Design review of an antibody Fv against a VPA1267 family protein

The target is a VPA1267 family protein from Pseudomonadota: MANGRQLSRENFETFLVWMASKSDQDFQSLESRGVLSRTKVSRECGFSKSSLDQNPHIKKALRTLESELRDRGVLPSLVKRS

The starting Fv, with VH and VL each numbered sequentially: VH: EVQLVESGGGLVQPGKSLKLSCEASGFPLGNHDMHWVRQAPGRGLESVAYIDEETGETKYADAVKGRFTVSRDNAKNLLFLQMNILKSEDTAMYYCARGESHFSYWGQGTMVTVSS VL: DIQMTQSPSSLPASLGDRVTINCQASQDIFQNLNWYQQKPGKAPKLLIYYANRLADGVPSRFSGSGSGRDSSFTISSLESEDIGSYYCQQSDEEPFTFGPGTKLEIK

Folding the sequences together gives this model.
């Protein structure tokens, strides 16, 4: 029976496998308002949006991924309003 | 192109202070977690200091707590390491690095020598 | 701070050999484990992150595995340009601590 730490590990591992399966074109299709859609990401990973948002390992990995995608031009830069 | 360039190293006597700088280009420094990593001659890598991009929270290796302070000037795209009360064991090449989970970008390093 | 160990500390090997370096953490770090290569006089270069993912531009002869406390790094067929030092690094808790390093030498 998995405990909270074991579930957190399993969800993080699932997210990492999911991320590795995606092309830059796939990530572009997940874009919404300059970020990857958390709703689409959680659905594709097969766990709740709450599980995605509350997992500190996934949050860090997703921040890192978005940063790298912006460096490559896959996600748009955030444009400030004047 | 992402680049990091350290400066401010040199020869300094024990007990003195030195301030290192890291200039970032190709990205806004304030949007990324930043780190200082050092390497004593002939030795391994040692994480020294960390600053969180969102909160500005800092964390330090035990060996430097209370003596070193990391800070940044996001408007100038600069990261700093203020090193006080320097000891001979602080002698090392000092690198700045960018990354929330792994360091894809490193500077070339700046050498700090603490000797009488 | 999470303490990291590495074995072996020095590894003489012949060209074409399969080389394995082991890394252990003092606590469960999940898959938050990176591997770096360092050539003399150069900054470290990221090879592997999240235990088993190759960084961009890294040859497929490099691989990694592990979860929990134990991780390993493998070069499937050693080439002359692989000479250098190799470091594991945990990325679970800041500061992200490094292993003591493995010096890989061609004998």
């Amino acid at each position: 029976m998995a405990n909270g730490r074991q579930l957190s590990r399993e969800n993080f591992e699932t997210f990492l496998v999911w991320m590795a399966s995606k092309s830059d074109q796939d990530f572009q299709s997940l874009e919404s308002r300059g970020v990857l859609s958390r709703t689409k990401v959680s659905r594709e990973c097969g766990f709740s949006k709450s599980s995605l948002d509350q997992n500190p390992h996934i949050k860090k990995a997703l921040r890192t991924l978005e940063s790298e995608l912006r460096d490559r031009g896959v996600l748009p830069s955030l444009v400030k309003r004047s | 192109e992402v680049q990091l360039v350290e400066s401010g190293g040199g020869l300094v006597q024990p007990g003195k202070s030195l301030k290192l700088s890291c200039e970032a280009s190709g990205f806004p420094l304030g949007n990324h977690d930043m780190h200082w990593v050092r390497q004593a001659p002939g030795r391994g890598l040692e994480s020294v200091a960390y600053i969180d991009e969102e909160t500005g929270e800092t964390k330090y290796a035990d060996a430097v707590k209370g003596r070193f302070t990391v800070s940044r000037d996001n408007a100038k795209n600069l990261l700093f390491l203020q090193m006080n009360i320097l000891k001979s064991e602080d002698t090392a090449m000092y690198y700045c690095a960018r990354g929330e989970s792994h360091f894809s970008y490193w500077g070339q390093g700046t050498m700090v020598t603490v000797s009488s | 701070d999470i303490q990291m160990t590495q074995s072996p500390s020095s590894l003489p090997a012949s060209l074409g050999d399969r080389v394995t370096i082991n890394c252990q953490a003092s606590q469960d770090i999940f898959q938050n484990l990176n591997w770096y290569q360092q050539k003399p006089g150069k900054a470290p270069k990221l090879l592997i992150y999240y235990a088993n993912r190759l960084a961009d531009g890294v040859p497929s002869r490099f691989s990694g595995s592990g979860s929990g406390r134990d991780s390993s790094f493998t070069i499937s067929s050693l080439e002359s340009e692989d000479i250098g030092s190799y470091y594991c690094q945990q990325s679970d808790e800041e500061p992200f601590t490094f292993g003591p390093g493995t010096k890989l030498e061609i004998k």

Every structure and outcome described here is a computed prediction, and none has been measured in an experiment.

Round 1 changes E to R at VL position 94, where the glutamate forms a salt bridge with target K60. Once this change is made, the predicted interaction is undermined, and the starting design remains the template. The variant cannot be placed reliably on the target. A likely cause is that arginine sets a positive charge against the lysine, turning attraction into repulsion.

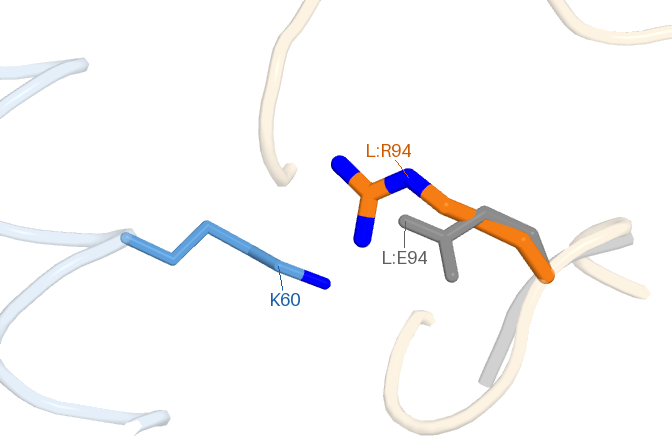
E to R at VL position 94, overlaid on the template's pose near target K60, with the old side chain gray, the new one orange and the target blue. In every panel, a dashed line is a polar contact in that particular model; the discussion ignores those that don't recur across predictions.

Round 2 changes R to K at VL position 53, which rests against target M19. The modelled outcome is a complex of about the same stability, so the template stays. The lysine only grazes target A20, and VL D92 gains a hydrogen bond to target H57. One long, positive side chain seems to serve about as well as another here.

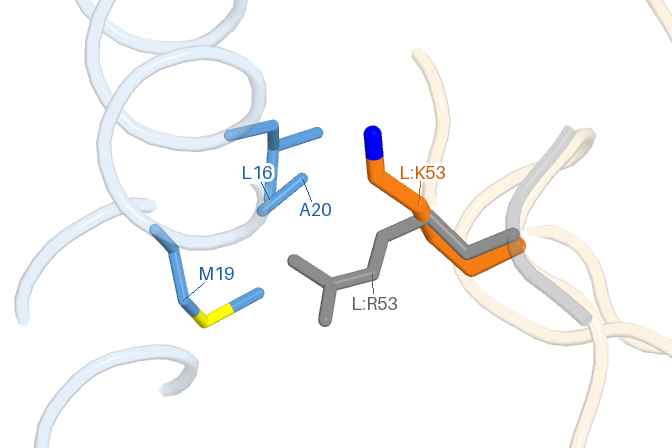
R to K at VL position 53, with target L16, M19 and A20.

Round 3 changes F to D at VL position 30, whose ring lies against target R9, F12 and H57. Relative to the template, this is predicted to disfavor complex formation. No dependable binding geometry emerges. Although aspartate might pair with the nearby arginine, it probably cannot replace the ring's broad packing surface.

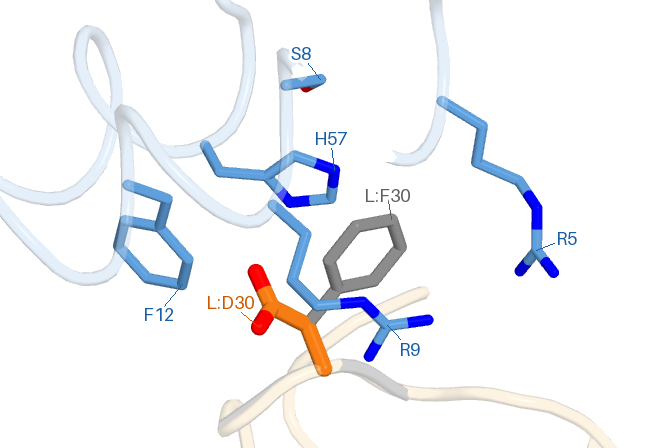
F to D at VL position 30, overlaid on the template's pose near target R5, R9, F12 and H57.

Round 4 changes R to F at VL position 53, again replacing the arginine that meets target M19. Following this change, the binder is expected to bind more tightly, and it becomes the template. The ring covers target L16, M19 and A20, a nonpolar patch that plausibly suits it better than a charged residue. The hydrogen bond from VL D92 to target H57 also appears, but it brought no evident gain in round 2.

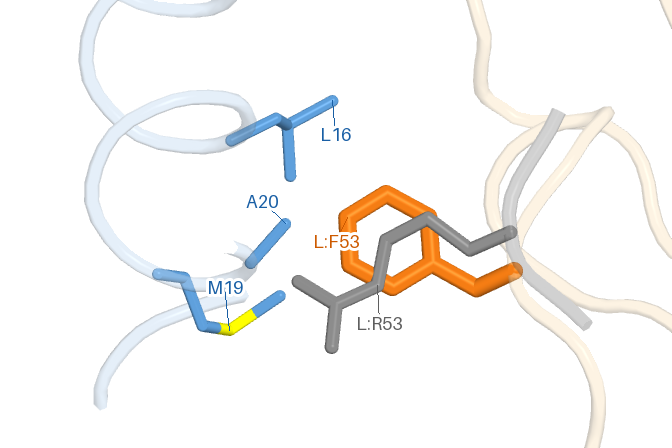
R to F at VL position 53, with target L16, M19 and A20.

Round 5 changes H to Y at VH position 102 and F to I at VL position 53. The histidine hydrogen-bonds to target E68, and the phenylalanine covers target L16, M19 and A20. Once both changes are made, the predicted interaction is strengthened, and both enter the template.

VH Y102 now sits against target T64, and VL I53 against target A20. The backbone of VH E100 gains a hydrogen bond to target K60, while target E13 gains packing from VL Q31 and a hydrogen bond from VL S67. VH S101 loses its packing against target K60, and VL D92 its bond to target H57. The benefit may come from this wider resettling, and neither change can be credited alone.

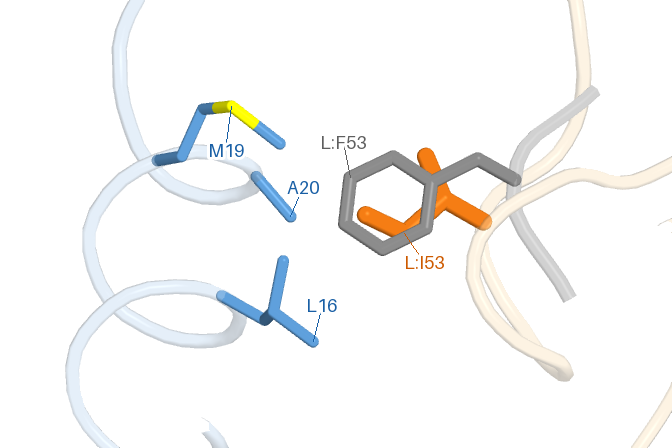
F to I at VL position 53, with target L16, M19 and A20.

Round 6 changes S to F at VH position 101 and F to M at VL position 96. The serine hydrogen-bonds to target T64, and VL F96 just reaches target K60. The computed outcome is a greatly destabilized complex, and neither change is kept. The variant's placement is too uncertain to assign contacts. A bulky ring in place of serine would remove the hydroxyl and could crowd the target helix, though the methionine may also contribute.

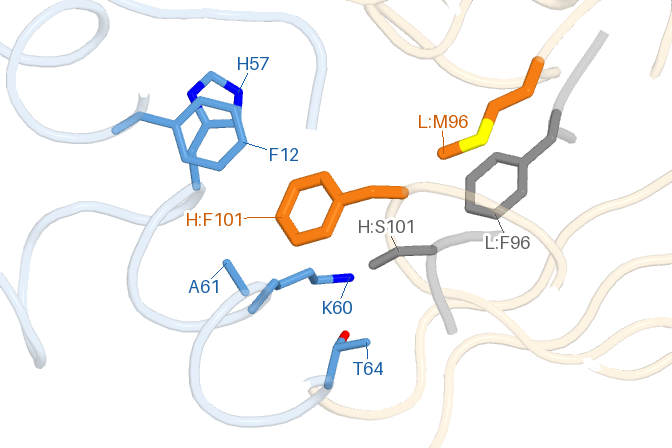
S to F at VH position 101 and F to M at VL position 96, with target H57, K60, A61 and T64.

Round 7 changes G to Q at VH position 30, which has no lasting target contact, and I to V at VL position 53, which meets target A20. Relative to the template, the pair seems to disfavor the modelled complex and is dropped. The glutamine finds no steady partner, and the valine only brushes target M19. VH E53 gains packing against target R63 and VH S104 a hydrogen bond to target E68, but the contacts of VH E100 with target K60 and VL Q31 with target E13 disappear. Valine may be too short for the nonpolar patch, although its effect is not isolated.

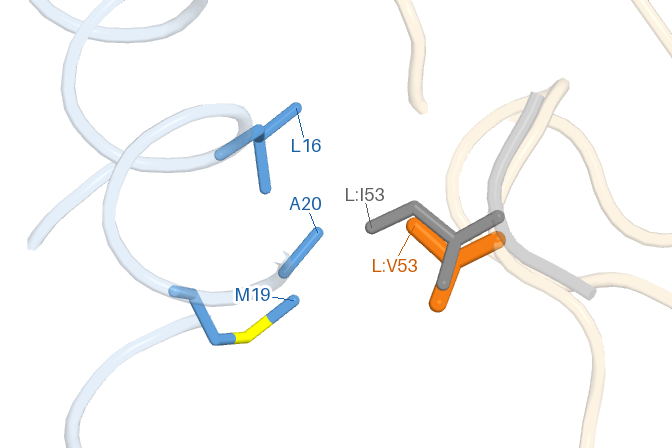
I to V at VL position 53, with target L16, M19 and A20.

Round 8 changes E to D at VH position 53, a salt-bridge partner of target R63. Following this change, the binder is predicted to bind about as tightly as the template, which is retained. The aspartate bridges to both target R63 and K80. The extra pairing may add little because exposed charges are already well solvated by water.

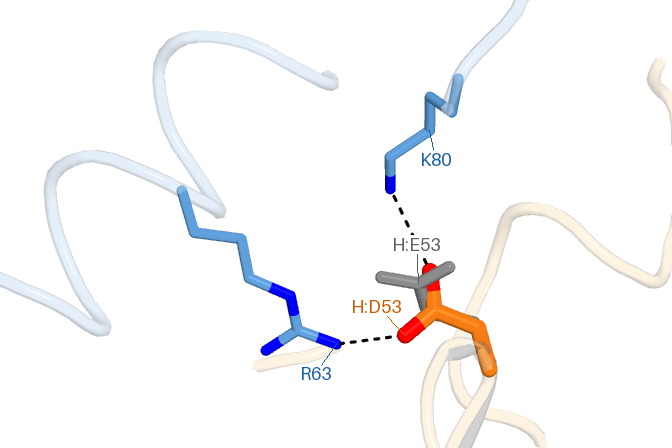
E to D at VH position 53, with target R63 and K80.

Round 9 changes H to N at VH position 32, which hydrogen-bonds to target S67. Once asparagine is in place, the computed interaction is weakened, so histidine stays. VH N32 makes only glancing contact with that serine, while VH E100 gains packing against target K60 and a salt bridge to target R63. The smaller amide probably lacks the reach or geometry to keep the hydrogen bond.

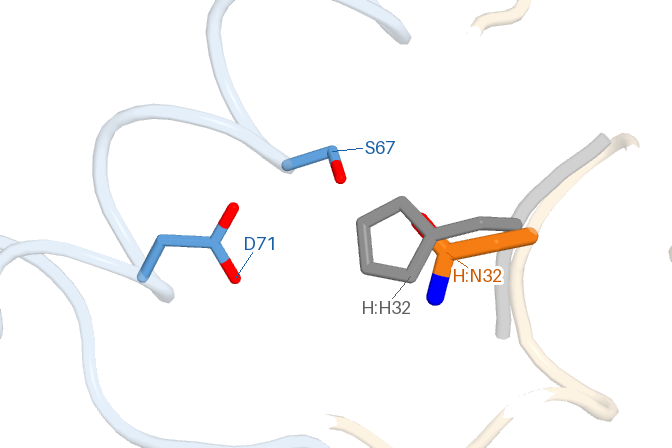
H to N at VH position 32, with target S67 and D71.

Round 10 changes D to A at VH position 33, another salt-bridge partner of target R63. The predicted outcome is a more stable complex, and this variant becomes the template. The alanine has no steady target contact, but neighboring VH H32 now lies against target S67 and adds a hydrogen bond to target D71. Removing the aspartate may let the histidine settle better, or ease charge crowding near VH E53 and E54.

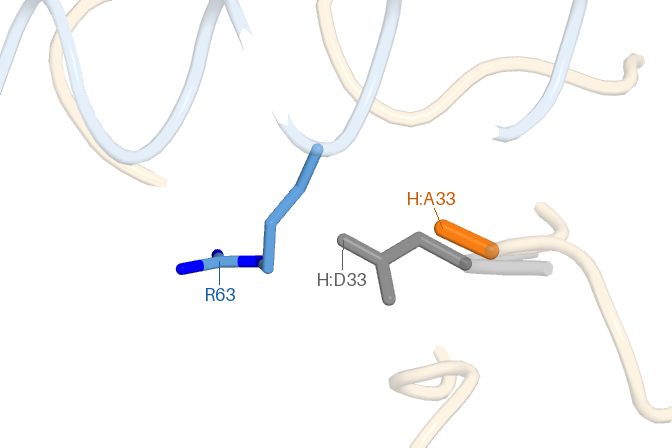
D to A at VH position 33, with target R63.

Round 11 changes F to R at VL position 30, where the ring now contacts target R5, R9, F12 and H57. Relative to the template, this is predicted to disfavor complex formation strongly, and it is discarded. The variant has no trustworthy pose. It probably suffers both from losing the aromatic packing and from bringing a positive charge close to two target arginines.

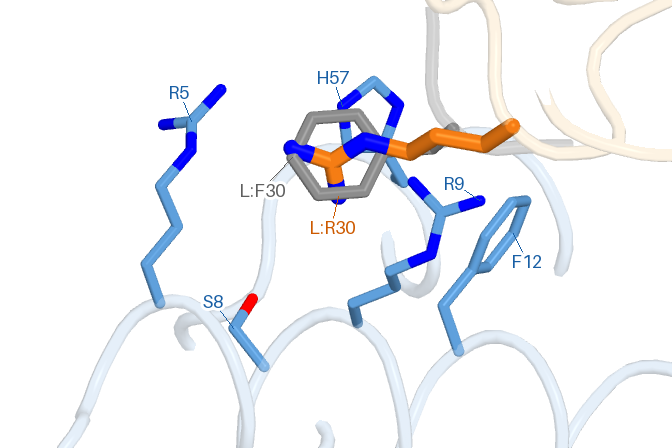
F to R at VL position 30, with target R5, R9, F12 and H57.

Round 12 changes E to M at VH position 54, which skims target R63, and F to L at VL position 30, which contacts target R5, R9, F12 and H57. Following these changes, the binder is expected to bind less tightly, so the template stands. The methionine makes no persistent contact, and the leucine loses target R5 while keeping the other partners. Leucine may fill this site less fully than a flat ring, but the lost VH charge could also matter.

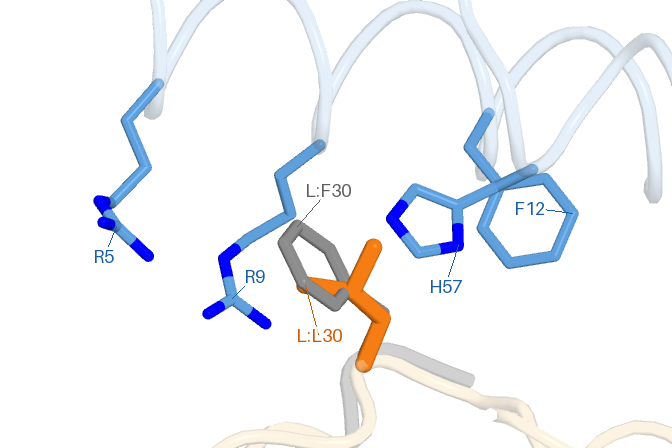
F to L at VL position 30, with target R5, R9, F12 and H57.

Round 13 changes E to I at VH position 54 and E to D at VH position 100. VH E54 skims target R63, while VH E100 lies against target T64, bonds through its backbone to target K60 and sits near the like-charged target E68. Once both changes are made, the predicted interaction is roughly preserved, and the template stays. VH I54 still skims the arginine, and VH D100 keeps only the threonine contact. VL S67 loses its bond to target E13. Reduced repulsion may offset the lost hydrogen bonds.

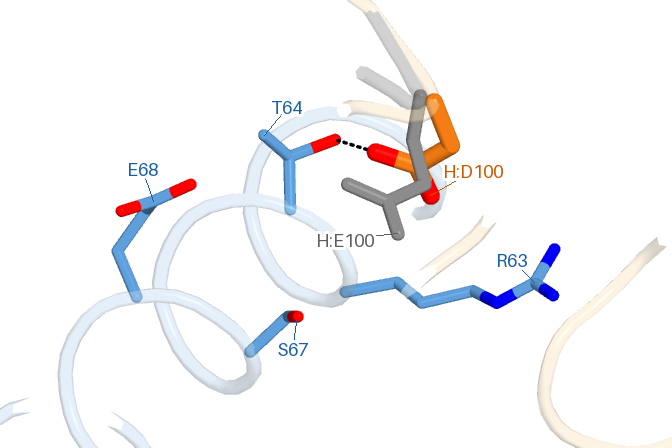
E to D at VH position 100, with target R63, T64, S67 and E68.

Round 14 changes F to W at VH position 27, which lightly touches target D71, and D to Y at VL position 28, which forms salt bridges with target R5 and R9. The modelled outcome is a destabilized complex, and the pair is set aside. The tryptophan keeps the same light touch, the tyrosine only grazes target R9, and VL S67 loses a hydrogen bond to that arginine. The missing salt bridges are the likelier cause, though the changes are not tested separately.

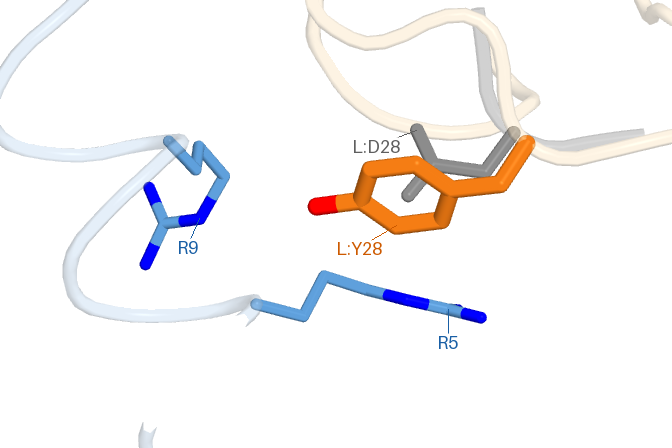
D to Y at VL position 28, with target R5 and R9.

Round 15 changes R to G at VH position 98 and F to L at VL position 30. The arginine forms salt bridges with target E68 and D71, and the ring contacts target R5, R9, F12 and H57. Relative to the template, the pair is predicted to disfavor complex formation and is not adopted. The glycine has no stable contact, and the leucine again misses target R5. VH S104 and Y105 gain hydrogen bonds to target E68 and D71 respectively, and VH E100 no longer sits close to target E68. These adjustments apparently fall short of replacing the lost charge pairing and packing.

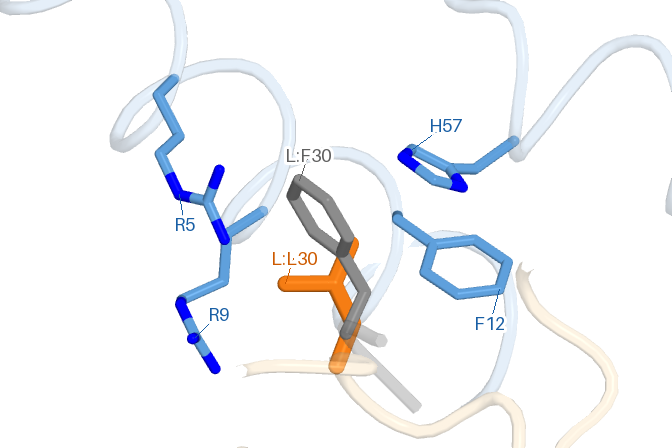
F to L at VL position 30, with target R5, R9, F12 and H57.

The best design overall is the template from round 10: VH: EVQLVESGGGLVQPGKSLKLSCEASGFPLGNHAMHWVRQAPGRGLESVAYIDEETGETKYADAVKGRFTVSRDNAKNLLFLQMNILKSEDTAMYYCARGESYFSYWGQGTMVTVSS VL: DIQMTQSPSSLPASLGDRVTINCQASQDIFQNLNWYQQKPGKAPKLLIYYANILADGVPSRFSGSGSGRDSSFTISSLESEDIGSYYCQQSDEEPFTFGPGTKLEIK

It differs from the start by D to A at VH position 33, H to Y at VH position 102 and R to I at VL position 53. It is predicted to bind far better than the starting Fv, and its interface is modelled with confidence.

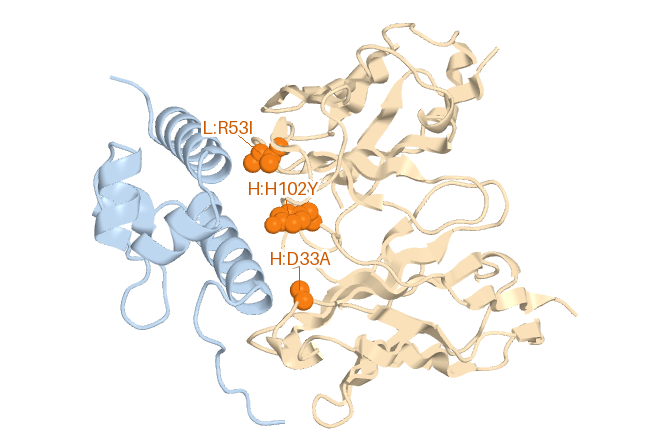
The whole final complex, with the target pale blue, the binder pale orange and the side chains of VH A33, VH Y102 and VL I53 as orange spheres.

The predictions favor a binder that combines nonpolar packing with well-placed charges along this target's helices. On VL, they favor phenylalanine at position 30 against target R5, R9, F12 and H57, and a sizeable nonpolar residue at position 53 near target A20. Acidic residues suit VL position 28, facing target R5 and R9, and VL position 94, facing target K60. VL Q31, N32 and Y50 also cover the surface around target F12 and L16, though no alternatives are tested there.

On VH, the favored arrangement has histidine at position 32 for target S67 and D71, arginine at position 98 for target E68 and D71, and a small polar residue at position 101 beside tyrosine at position 102 for target T64. Alanine is preferred to aspartate at VH position 33, so not every salt bridge is worth keeping. The predictions argue against either charge at VL position 30, a positive charge at VL position 94 and asparagine at VH position 32. Less firmly, because the evidence comes from paired changes, they also discourage bulk at VH position 101, smaller side chains at VL positions 30 and 53, and removing the charges of VL D28 or VH R98.